Researcher: The target is bacterial flavodoxin: MKIGLFYGTTSAATEEVANLIQENLESCEVELFDIYKEPLEKISEFENIIIGCPTWDIGLLQEDWRSKFDELDSIDFSNKKVAYFGCGDQHVYSGTFLDALGTLEEKITAKGGSTIGLWPVDGYSFDYSKAQKDDKFVGLGIDNDNEPELTEERVEAWCKQIESEFA

The starting binder is this nanobody: QVQLVESGGGLVQPGGSLRLSCAASGFPIEDSAMEWVRQAPGKGPEWIAVIFADGYTERTDSTKGRFTISRDNAKNTLYLQMTSLKPEDTALYYCAKPIDGSGLLSYPYRGPGTQVTVSS

Structure prediction before any mutation:
């Protein structure tokens, strides 16, 4: 199964999680694309998509995703399954935890994308998130500031889940 | 190699103004997001403002628009213009080069800070 993973990173932190996801999808061919270096049009080559975006400050998109956000309008996500992941700080930014995932998921589903990889909010402590729908986030939340010891097990479990949810 | 050094703090009366400076070295400041953060006595750190590489800025609502982030790329210097200062603005102010999704406690590149004290 071929998967395109598209991520925005200002430092190495999101890139490190992307590499860990690739390692945990052992039965899949995961190709990584740093959206600073690669055109978003590459999304059209994949039916199985992973989107990585950290939430900055008070709910901001990472800068490469922000600058390329409107380019998503020219991409047809019909028949594409899309999983989301991102770093955030659930305590310092508890009112906007993982908001970037909600912003991207909203845009991509408006272009026909099918969201997979919903992840329980149980186990996190936050006040509000744009990524929350009922008892789940639209994707995997990673908090290396407060809970770095949970990252590997969260990625492992989520990867098993999305592997079964992809086509 | 990355160094950040703040200056421009001091004692000021309520209603006064200050401009803080953050001299950066080891990287072109226009190539990175840059932030101002403050920490008042006995409180956790508080994010104030960010300027991104493309010049887009955001700021916290808690200062009610009184503080403005800017930069001078030729001098490799970040600024925080503070106006209408109040006693609750008393804090250590520092600049930072943040990382993805990090909270204020995880900034690996930040300066030692400059003290701002607002007192009558």
């Amino acid at each position: 199964m071929k998967i395109g993973l598209f991520y925005g990173t200002t430092s190495a932190a999101t890139e490190e999680v992307a590499n860990l996801i690739q390692e945990n999808l052992e039965s899949c061919e995961v190709e990584l694309f740093d959206i600073y270096k690669e055109p978003l049009e590459k999304i059209s080559e994949f039916e199985n998509i992973i989107i990585g975006c950290p939430t900055w400050d008070i709910g901001l998109l990472q800068e490469d995703w922000r600058s390329k956000f409107d380019e998503l309008d020219s991409i047809d996500f019909s028949n594409k399954k899309v999983a989301y992941f991102g770093c955030g700080d659930q305590h310092v930014y508890s009112g906007t935890f993982l908001d970037a995932l909600g912003t991207l998921e909203e845009k991509i589903t408006a272009k026909g994308g099918s969201t997979i990889g919903l992840w329980p909010v149980d186990g996190y402590s936050f006040d509000y998130s744009k990524a929350q729908k009922d008892d789940k986030f639209v994707g995997l939340g990673i908090d290396n500031d407060n809970e770095p010891e949970l990252t590997e097990e969260r990625v492992e479990a989520w990867c098993k889940q999305i592997e079964s949810e992809f086509a | 190699q990355v160094q950040l050094v703040e200056s421009g703090g001091g004692l000021v009366q309520p209603g006064g103004s200050l401009r803080l400076s953050c001299a950066a070295s080891g990287f072109p400041i226009e190539d990175s997001a840059m932030e101002w953060v403050r920490q008042a006595p006995g409180k956790g750190p508080e994010w104030i403002a960010v300027i991104f590489a493309d010049g887009y800025t955001e700021r916290t609502d808690s200062t009610k628009g009184r503080f403005t982030i800017s930069r001078d790329n030729a001098k490799n210097t970040l600024y925080l213009q503070m106006t209408s200062l109040k006693p609750e603005d008393t804090a250590l102010y520092y600049c930072a080069k943040p990382i993805d999704g990090s909270g204020l406690l995880s900034y690996p590149y930040r300066g030692p800070g400059t003290q701002v004290t607002v007192s009558s």

Modeller: All structures and outcomes here come from a structure prediction model, with no binding measured.

Researcher: Numbering sequentially along each chain, is binding impaired by p.Ile99Asp with p.Asp100Gly in the binder's CDR3?

Modeller: Yes, predicted binding is severely impaired. In the starting design, Ile99 rests against target Ser11, while Asp100 hydrogen-bonds to target Thr9 and Thr14 and the backbone of Thr10 and Thr14. The variant cannot be placed reliably. Losing that network is a plausible cause, but the two substitutions aren't separated. The start remains the reference.

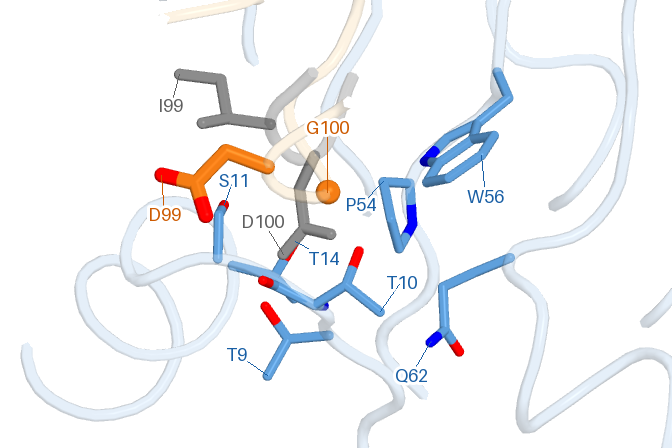
Binder p.Ile99Asp and p.Asp100Gly, with old side chains gray and new ones orange, near target Thr9, Thr10, Ser11 and Thr14 in blue. Here and below, any dashes link polar atoms that lie close in one sampled model; only those that persist from model to model count as bonds in the text.

Researcher: Is the p.Asp100Gln variant worse at binding than the reference?

Modeller: Yes, it is predicted to be far worse, with no dependable binding arrangement. Glutamine can still hydrogen-bond, but it is longer and neutral. The target's threonine-rich loop appears to need a short, charged acceptor for its hydroxyls and backbone amides.

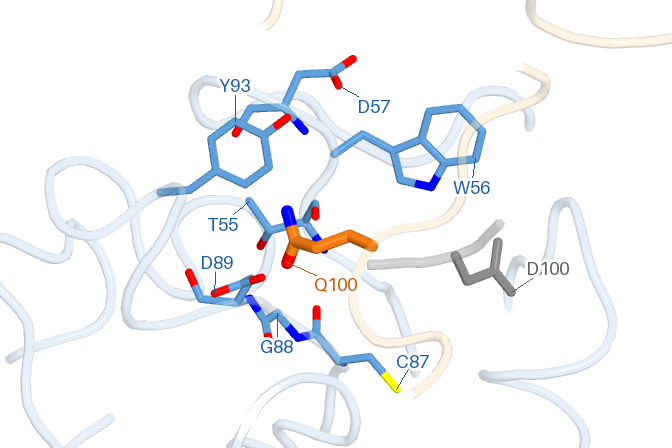
Binder p.Asp100Gln laid onto the reference pose, with target Thr55, Trp56, Asp57 and Asp89.

Researcher: Do p.Gly101Trp and p.Ser102Tyr, further along CDR3, make the nanobody bind better?

Modeller: No, computed binding falls sharply, and the docking becomes uncertain. Binder Gly101 only grazes the target around Trp56 and Gly88, and binder Ser102 brushes target Asp89, Tyr93 and Asp145. Light contact needn't mean spare room, and two aromatic side chains probably overfill this space.

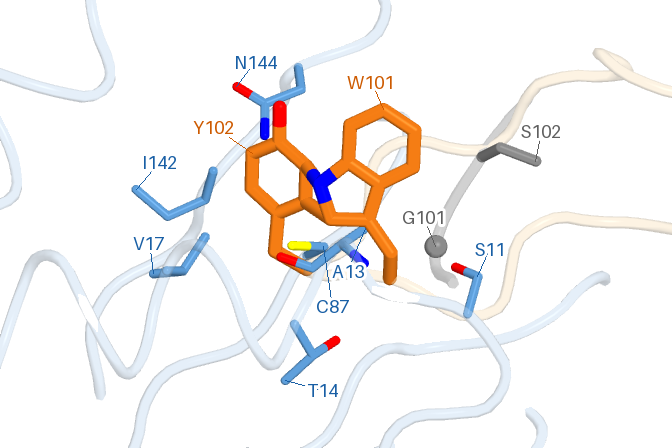
Binder p.Gly101Trp and p.Ser102Tyr laid onto the reference pose, with target Ser11, Thr14, Cys87 and Asn144.

Researcher: Is it correct to say that p.Glu35Lys, in CDR1, outperforms the reference?

Modeller: No, it is predicted to underperform badly. Binder Glu35 lies near target Asp57, so reversing its charge could in principle turn repulsion into attraction. Yet the variant finds no convincing position on the target, and the contacts don't explain why.

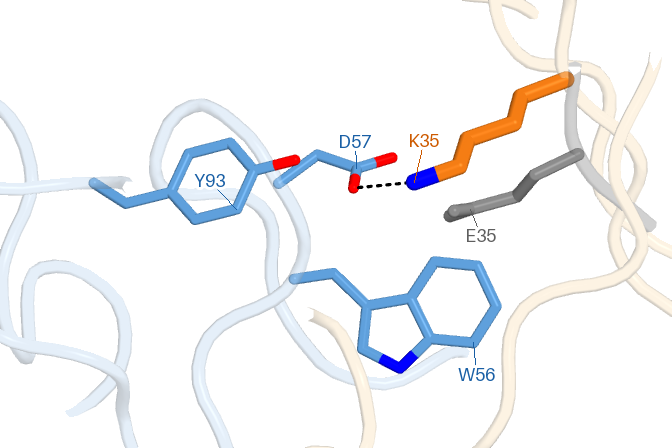
Binder p.Glu35Lys beside target Trp56, Asp57 and Tyr93.

Researcher: Is binding impaired by p.Glu35Thr?

Modeller: Yes, heavily in the prediction, and again the placement is unreliable. Threonine removes the like charge near target Asp57 without adding bulk. Since both a positive and a small neutral replacement fare poorly, glutamate may help maintain the binder's own shape.

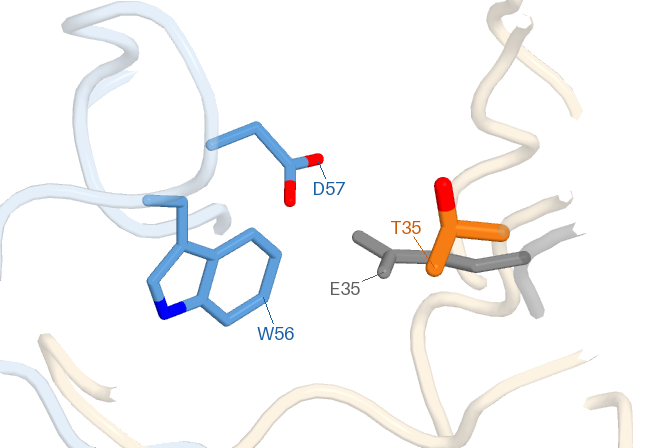
Binder p.Glu35Thr beside target Trp56 and Asp57.

Researcher: Is the p.Ala53Arg variant, changed in CDR2, worse at binding than the reference?

Modeller: No, it is predicted to be far better and becomes the reference. Alanine hardly reaches target Glu63. Arginine lies against that residue, hydrogen-bonds to it through the binder's backbone, and forms salt bridges with target Glu63 and Asp64. A long, positive side chain seems well suited to this acidic helix, even though binder Asp54 now sits near the like charge of target Glu63.

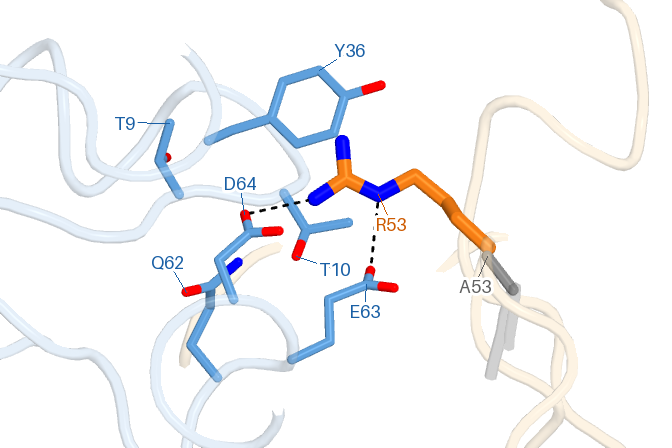
Binder p.Ala53Arg with target Tyr36, Gln62, Glu63 and Asp64.

Researcher: With Arg53 in place, does p.Asp100Gly alone improve binding?

Modeller: No, modelled binding is much worse, with no trustworthy arrangement. In this reference, Asp100 hydrogen-bonds to target Trp56 as well as the threonine loop. Glycine has no side chain to do either job, and binder Arg53 evidently cannot compensate.

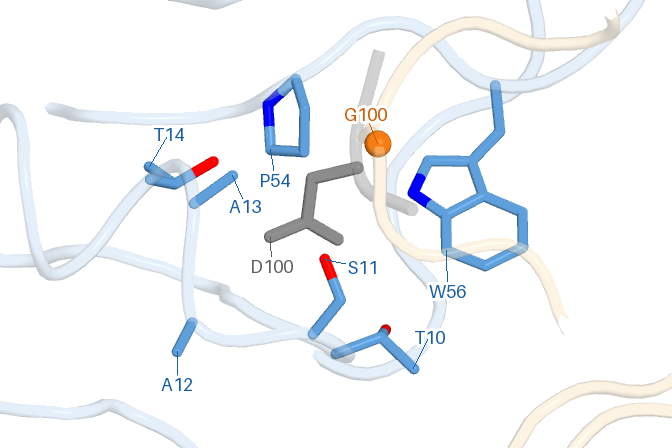
Binder p.Asp100Gly laid onto the reference pose, with target Thr10, Ser11, Thr14 and Trp56.

Researcher: Is it fair to say that p.Arg53Ser with p.Ile99Asp outperforms the reference?

Modeller: No, the pair underperforms in the prediction. Ser53 hydrogen-bonds to target Glu63 but gives up the salt bridges. Asp99 gains hydrogen bonds to target Ser11 and, through its backbone, Trp56, while binder Asp100 and Ser102 lose theirs to target Trp56 and Asp145, respectively. The lost charge pairing may outweigh the gains, though either substitution could contribute.

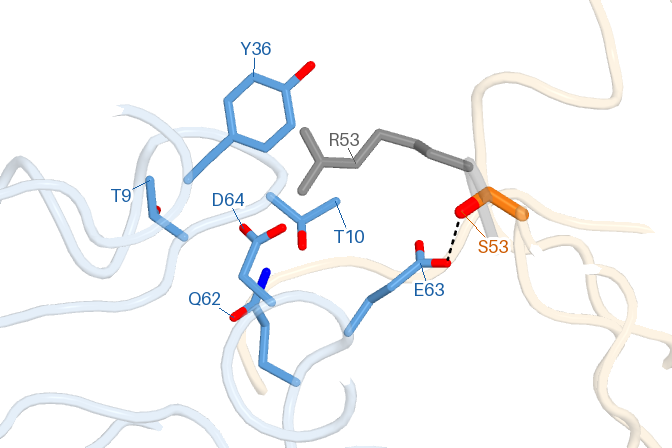
Binder p.Arg53Ser with target Gln62, Glu63 and Asp64.

Researcher: Is binding impaired by p.Gly103Ser in CDR3?

Modeller: Yes, predicted binding is impaired. Serine keeps glycine's backbone hydrogen bonds to target Asp89 and Asp145, adds side-chain bonds to both, and touches target Val92. Those gains don't explain the decline. There may be a cost in loop geometry or in stripping water from polar groups.

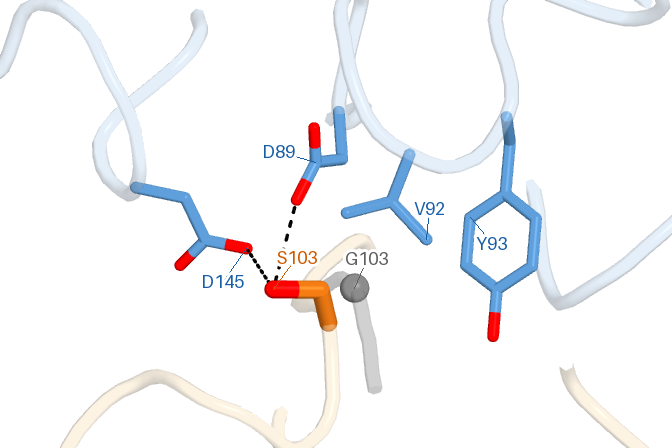
Binder p.Gly103Ser among target Asp89, Val92, Tyr93 and Asp145.

Researcher: Is the CDR2 variant with p.Asp54Asn and p.Glu58Phe worse than the reference?

Modeller: Yes, it is computed to bind worse. Asn54 avoids the repulsion from target Glu63, but trades a salt bridge with target Arg66 for a hydrogen bond to Ser67. Phe58 keeps the contact with target Leu60 and also reaches Arg66. The extra packing may not repay the lost salt bridge, although the ring itself could be unfavorable.

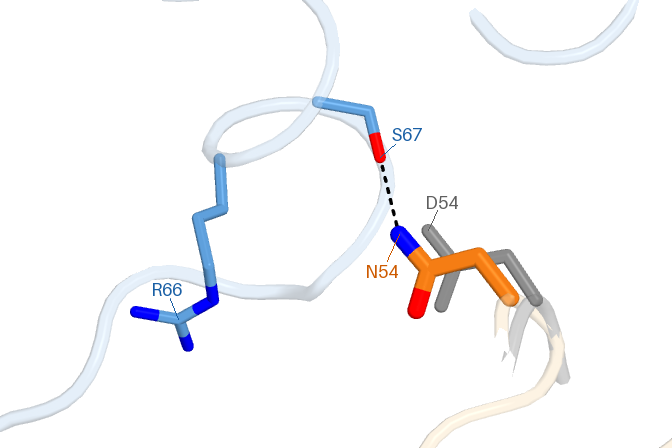
Binder p.Asp54Asn beside target Arg66 and Ser67.

Researcher: Does p.Gly103Ser together with p.Leu104Trp make the nanobody bind better?

Modeller: Yes, predicted binding goes up, and both substitutions join the reference. Ser103 hydrogen-bonds to target Asp89, nestles against Val92 and Tyr93, and keeps a backbone bond to Asp145. Binder Leu104 touches target Val92, whereas tryptophan has no lasting target contact. Since serine alone is unfavorable, tryptophan makes the difference here, perhaps indirectly by changing how the loop sits.

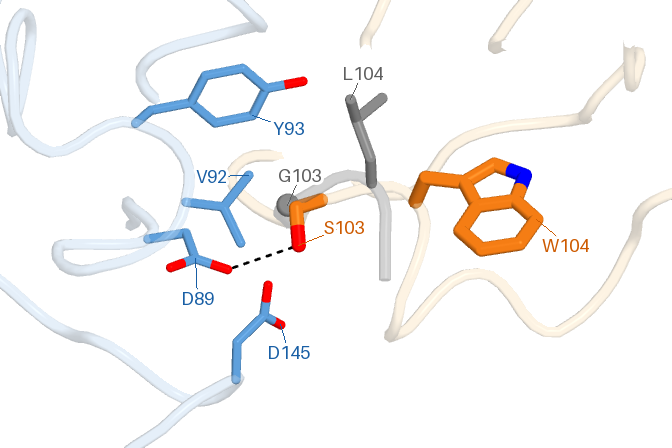
Binder p.Gly103Ser and p.Leu104Trp with target Asp89, Val92, Tyr93 and Asp145.

Researcher: Is it correct to say that p.Glu58Trp outperforms this reference?

Modeller: No, it is predicted to underperform by a wide margin. Glutamate lies against target Leu60, and tryptophan contacts both Leu60 and Ile58 on the target. That added hydrophobic contact doesn't account for the drop. The Phe58 variant also loses ground, so binder position 58 may tolerate large rings poorly.

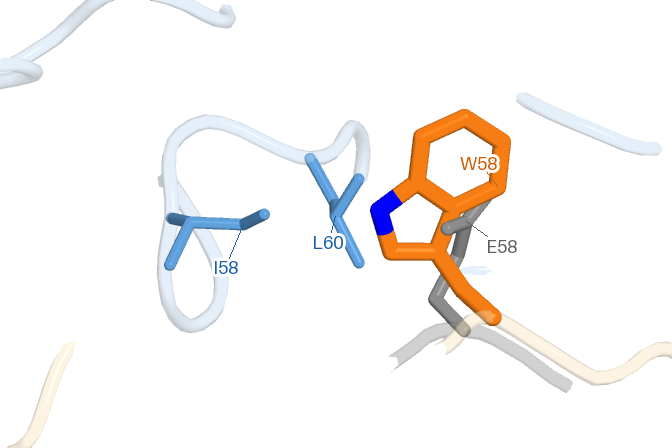
Binder p.Glu58Trp beside target Ile58 and Leu60.

Researcher: Is binding impaired by p.Trp104Phe with p.Ser106Asn in CDR3?

Modeller: Not at all; predicted binding is enhanced, and this becomes the reference. Phe104, like tryptophan, makes no persistent target contact. Asn106 rests against target Asp145 in place of serine's hydrogen bond. Meanwhile, binder Ser103 gains a hydrogen bond to target Asp145, and binder Asp100 regains one to the backbone of target Thr14. The loop may be better seated, but neither substitution can take sole credit.

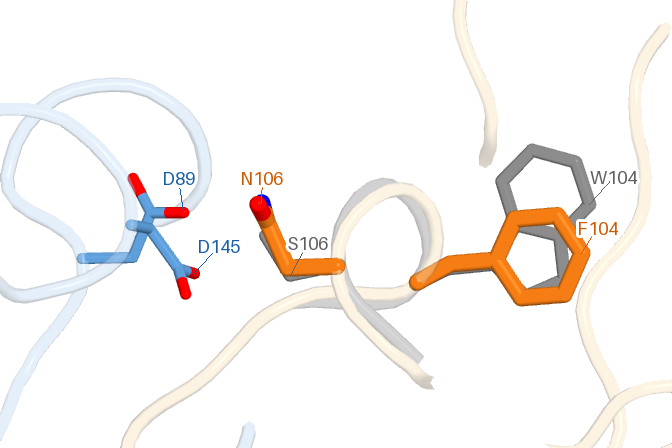
Binder p.Trp104Phe and p.Ser106Asn with target Asp89 and Asp145.

Researcher: Is the variant with p.Phe52Pro and p.Glu58Arg, both in CDR2, worse at binding?

Modeller: Yes, far worse in the model, which cannot settle on a complex. Binder Phe52 ordinarily spans target Trp56, Leu60 and Glu63, with binder Glu58 also against Leu60. Proline removes the aromatic surface and constrains the backbone, while arginine reverses a charge. Either could disrupt this patch.

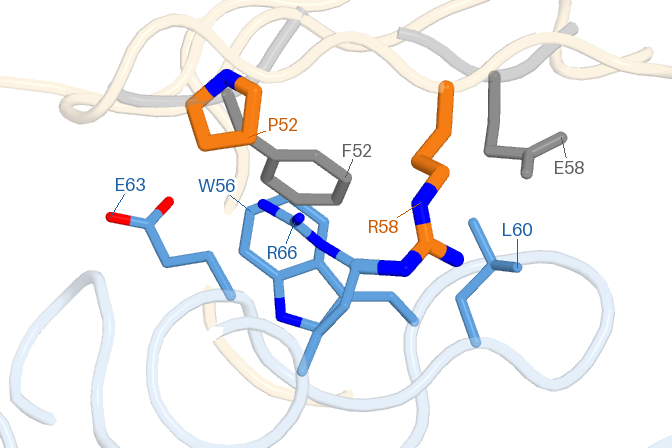
Binder p.Phe52Pro and p.Glu58Arg with target Trp56, Leu60, Glu63 and Arg66.

Researcher: Does p.Pro98Ser, in CDR3, improve binding?

Modeller: No, it is expected to bind worse. Like proline, serine contacts target Trp56, and it adds a hydrogen bond there, as does binder Glu35. However, binder Asp100 loses its bond to target Trp56 while gaining one to Ser11. Proline's rigid, nonpolar ring probably suits the tryptophan better and helps hold CDR3 in shape.

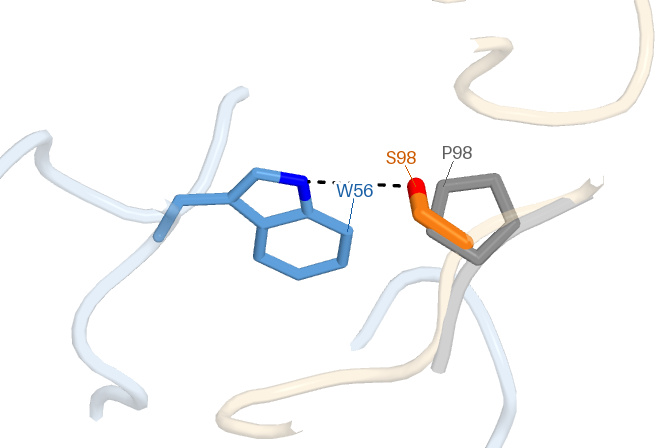
Binder p.Pro98Ser beside target Trp56.

Researcher: Is it fair to say that p.Tyr56Asp in CDR2 with p.Gly101Ala in CDR3 outperforms the reference?

Modeller: No, its computed binding is far poorer. Binder Asp56 replaces tyrosine's packing against target Arg66 with a salt bridge. Ala101 presses on target Cys87 and Gly88 and loses glycine's backbone-to-backbone hydrogen bond with Asp89. Binder Phe52 also loses contact with target Leu60. Even a methyl group may crowd position 101, though losing the tyrosine could matter too.

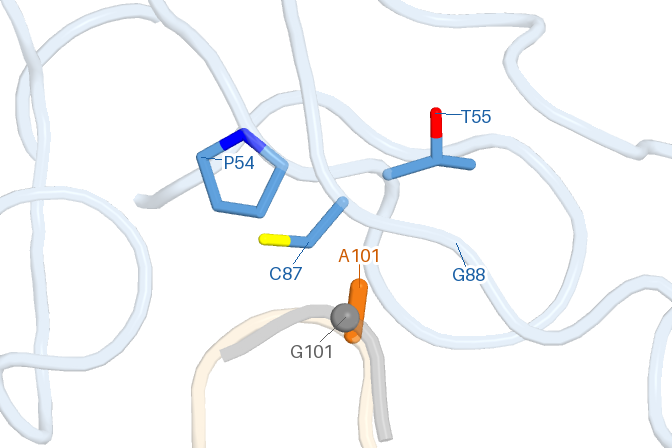
Binder p.Gly101Ala among target Pro54, Thr55, Cys87 and Gly88.

Researcher: Is binding impaired by p.Arg53Ser with p.Asp100Gly?

Modeller: Yes, predicted binding is greatly impaired. Ser53 hydrogen-bonds to target Glu63 without arginine's salt bridges, and Gly100 merely skims the site that aspartate grips. New backbone bonds from binder Gly101 to target Thr55 and Gly88 apparently cannot make up for this. The drop fits the effect of p.Asp100Gly alone.

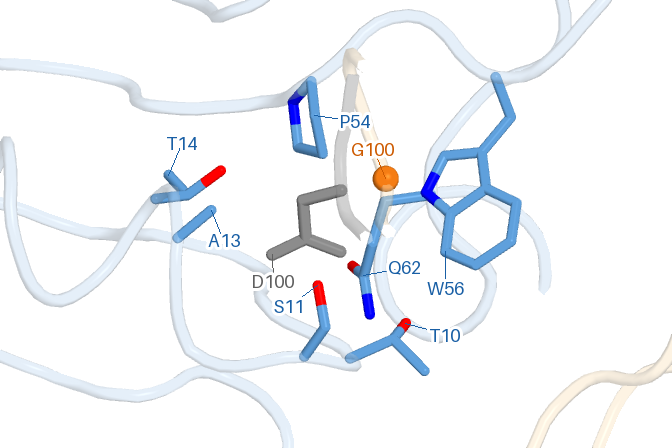
Binder p.Asp100Gly with target Thr10, Ser11, Thr14 and Trp56.

Researcher: Is the variant with p.Asp100Lys and p.Ser103Lys worse than the reference?

Modeller: Yes, it is predicted to be much worse, and its position on the target is unresolved. Lysine's side chain cannot accept the hydrogen bonds that Asp100 receives. At binder position 103, a positive charge might suit target Asp89 and Asp145, but the long chain may not fit where serine does. Their separate effects are unknown.

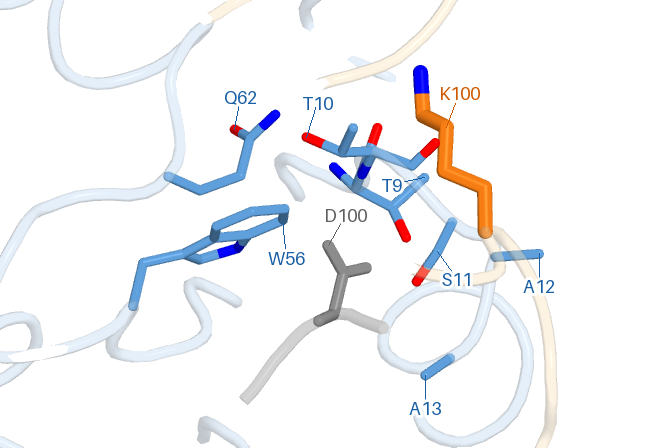
Binder p.Asp100Lys laid onto the reference pose, with target Thr9, Thr10, Ser11 and Trp56.

Researcher: Which variant ranks highest overall?

Modeller: The one carrying p.Ala53Arg, p.Gly103Ser, p.Leu104Phe and p.Ser106Asn relative to the start. It is predicted to bind far better than the starting design, with a confidently modelled interface.

Its sequence is: QVQLVESGGGLVQPGGSLRLSCAASGFPIEDSAMEWVRQAPGKGPEWIAVIFRDGYTERTDSTKGRFTISRDNAKNTLYLQMTSLKPEDTALYYCAKPIDGSSFLNYPYRGPGTQVTVSS

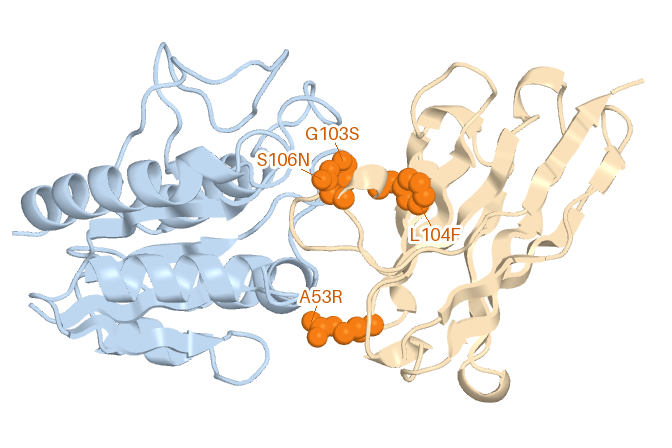
The whole final complex, with the target pale blue, the binder pale orange and side chains that differ from the start as orange spheres.

Researcher: What does this target want from a binder?

Modeller: The predictions favor aspartate at binder position 100, accepting hydrogen bonds from the target's threonine loop, and arginine at 53, pairing with target Glu63 and Asp64. They favor keeping binder Phe52 and Pro98 against target Trp56, and binder Asp54 and Tyr56 against target Arg66, though among these only Pro98 is varied alone. Binder Trp47, in the framework, contacts target Asp57 and Ile58 but is never varied.

Along CDR3, they favor glycine at 101 and serine at 103, bonding to target Asp89, with the serine accompanied by an aromatic residue at 104. The best combination seen has Phe104 and Asn106.

They disfavor replacing binder Asp100, putting lysine or threonine at 35, and probably adding bulk at 101 or large rings at 58. Extra contacts alone are a poor guide, since several variants gain hydrogen bonds or packing while predicted binding falls.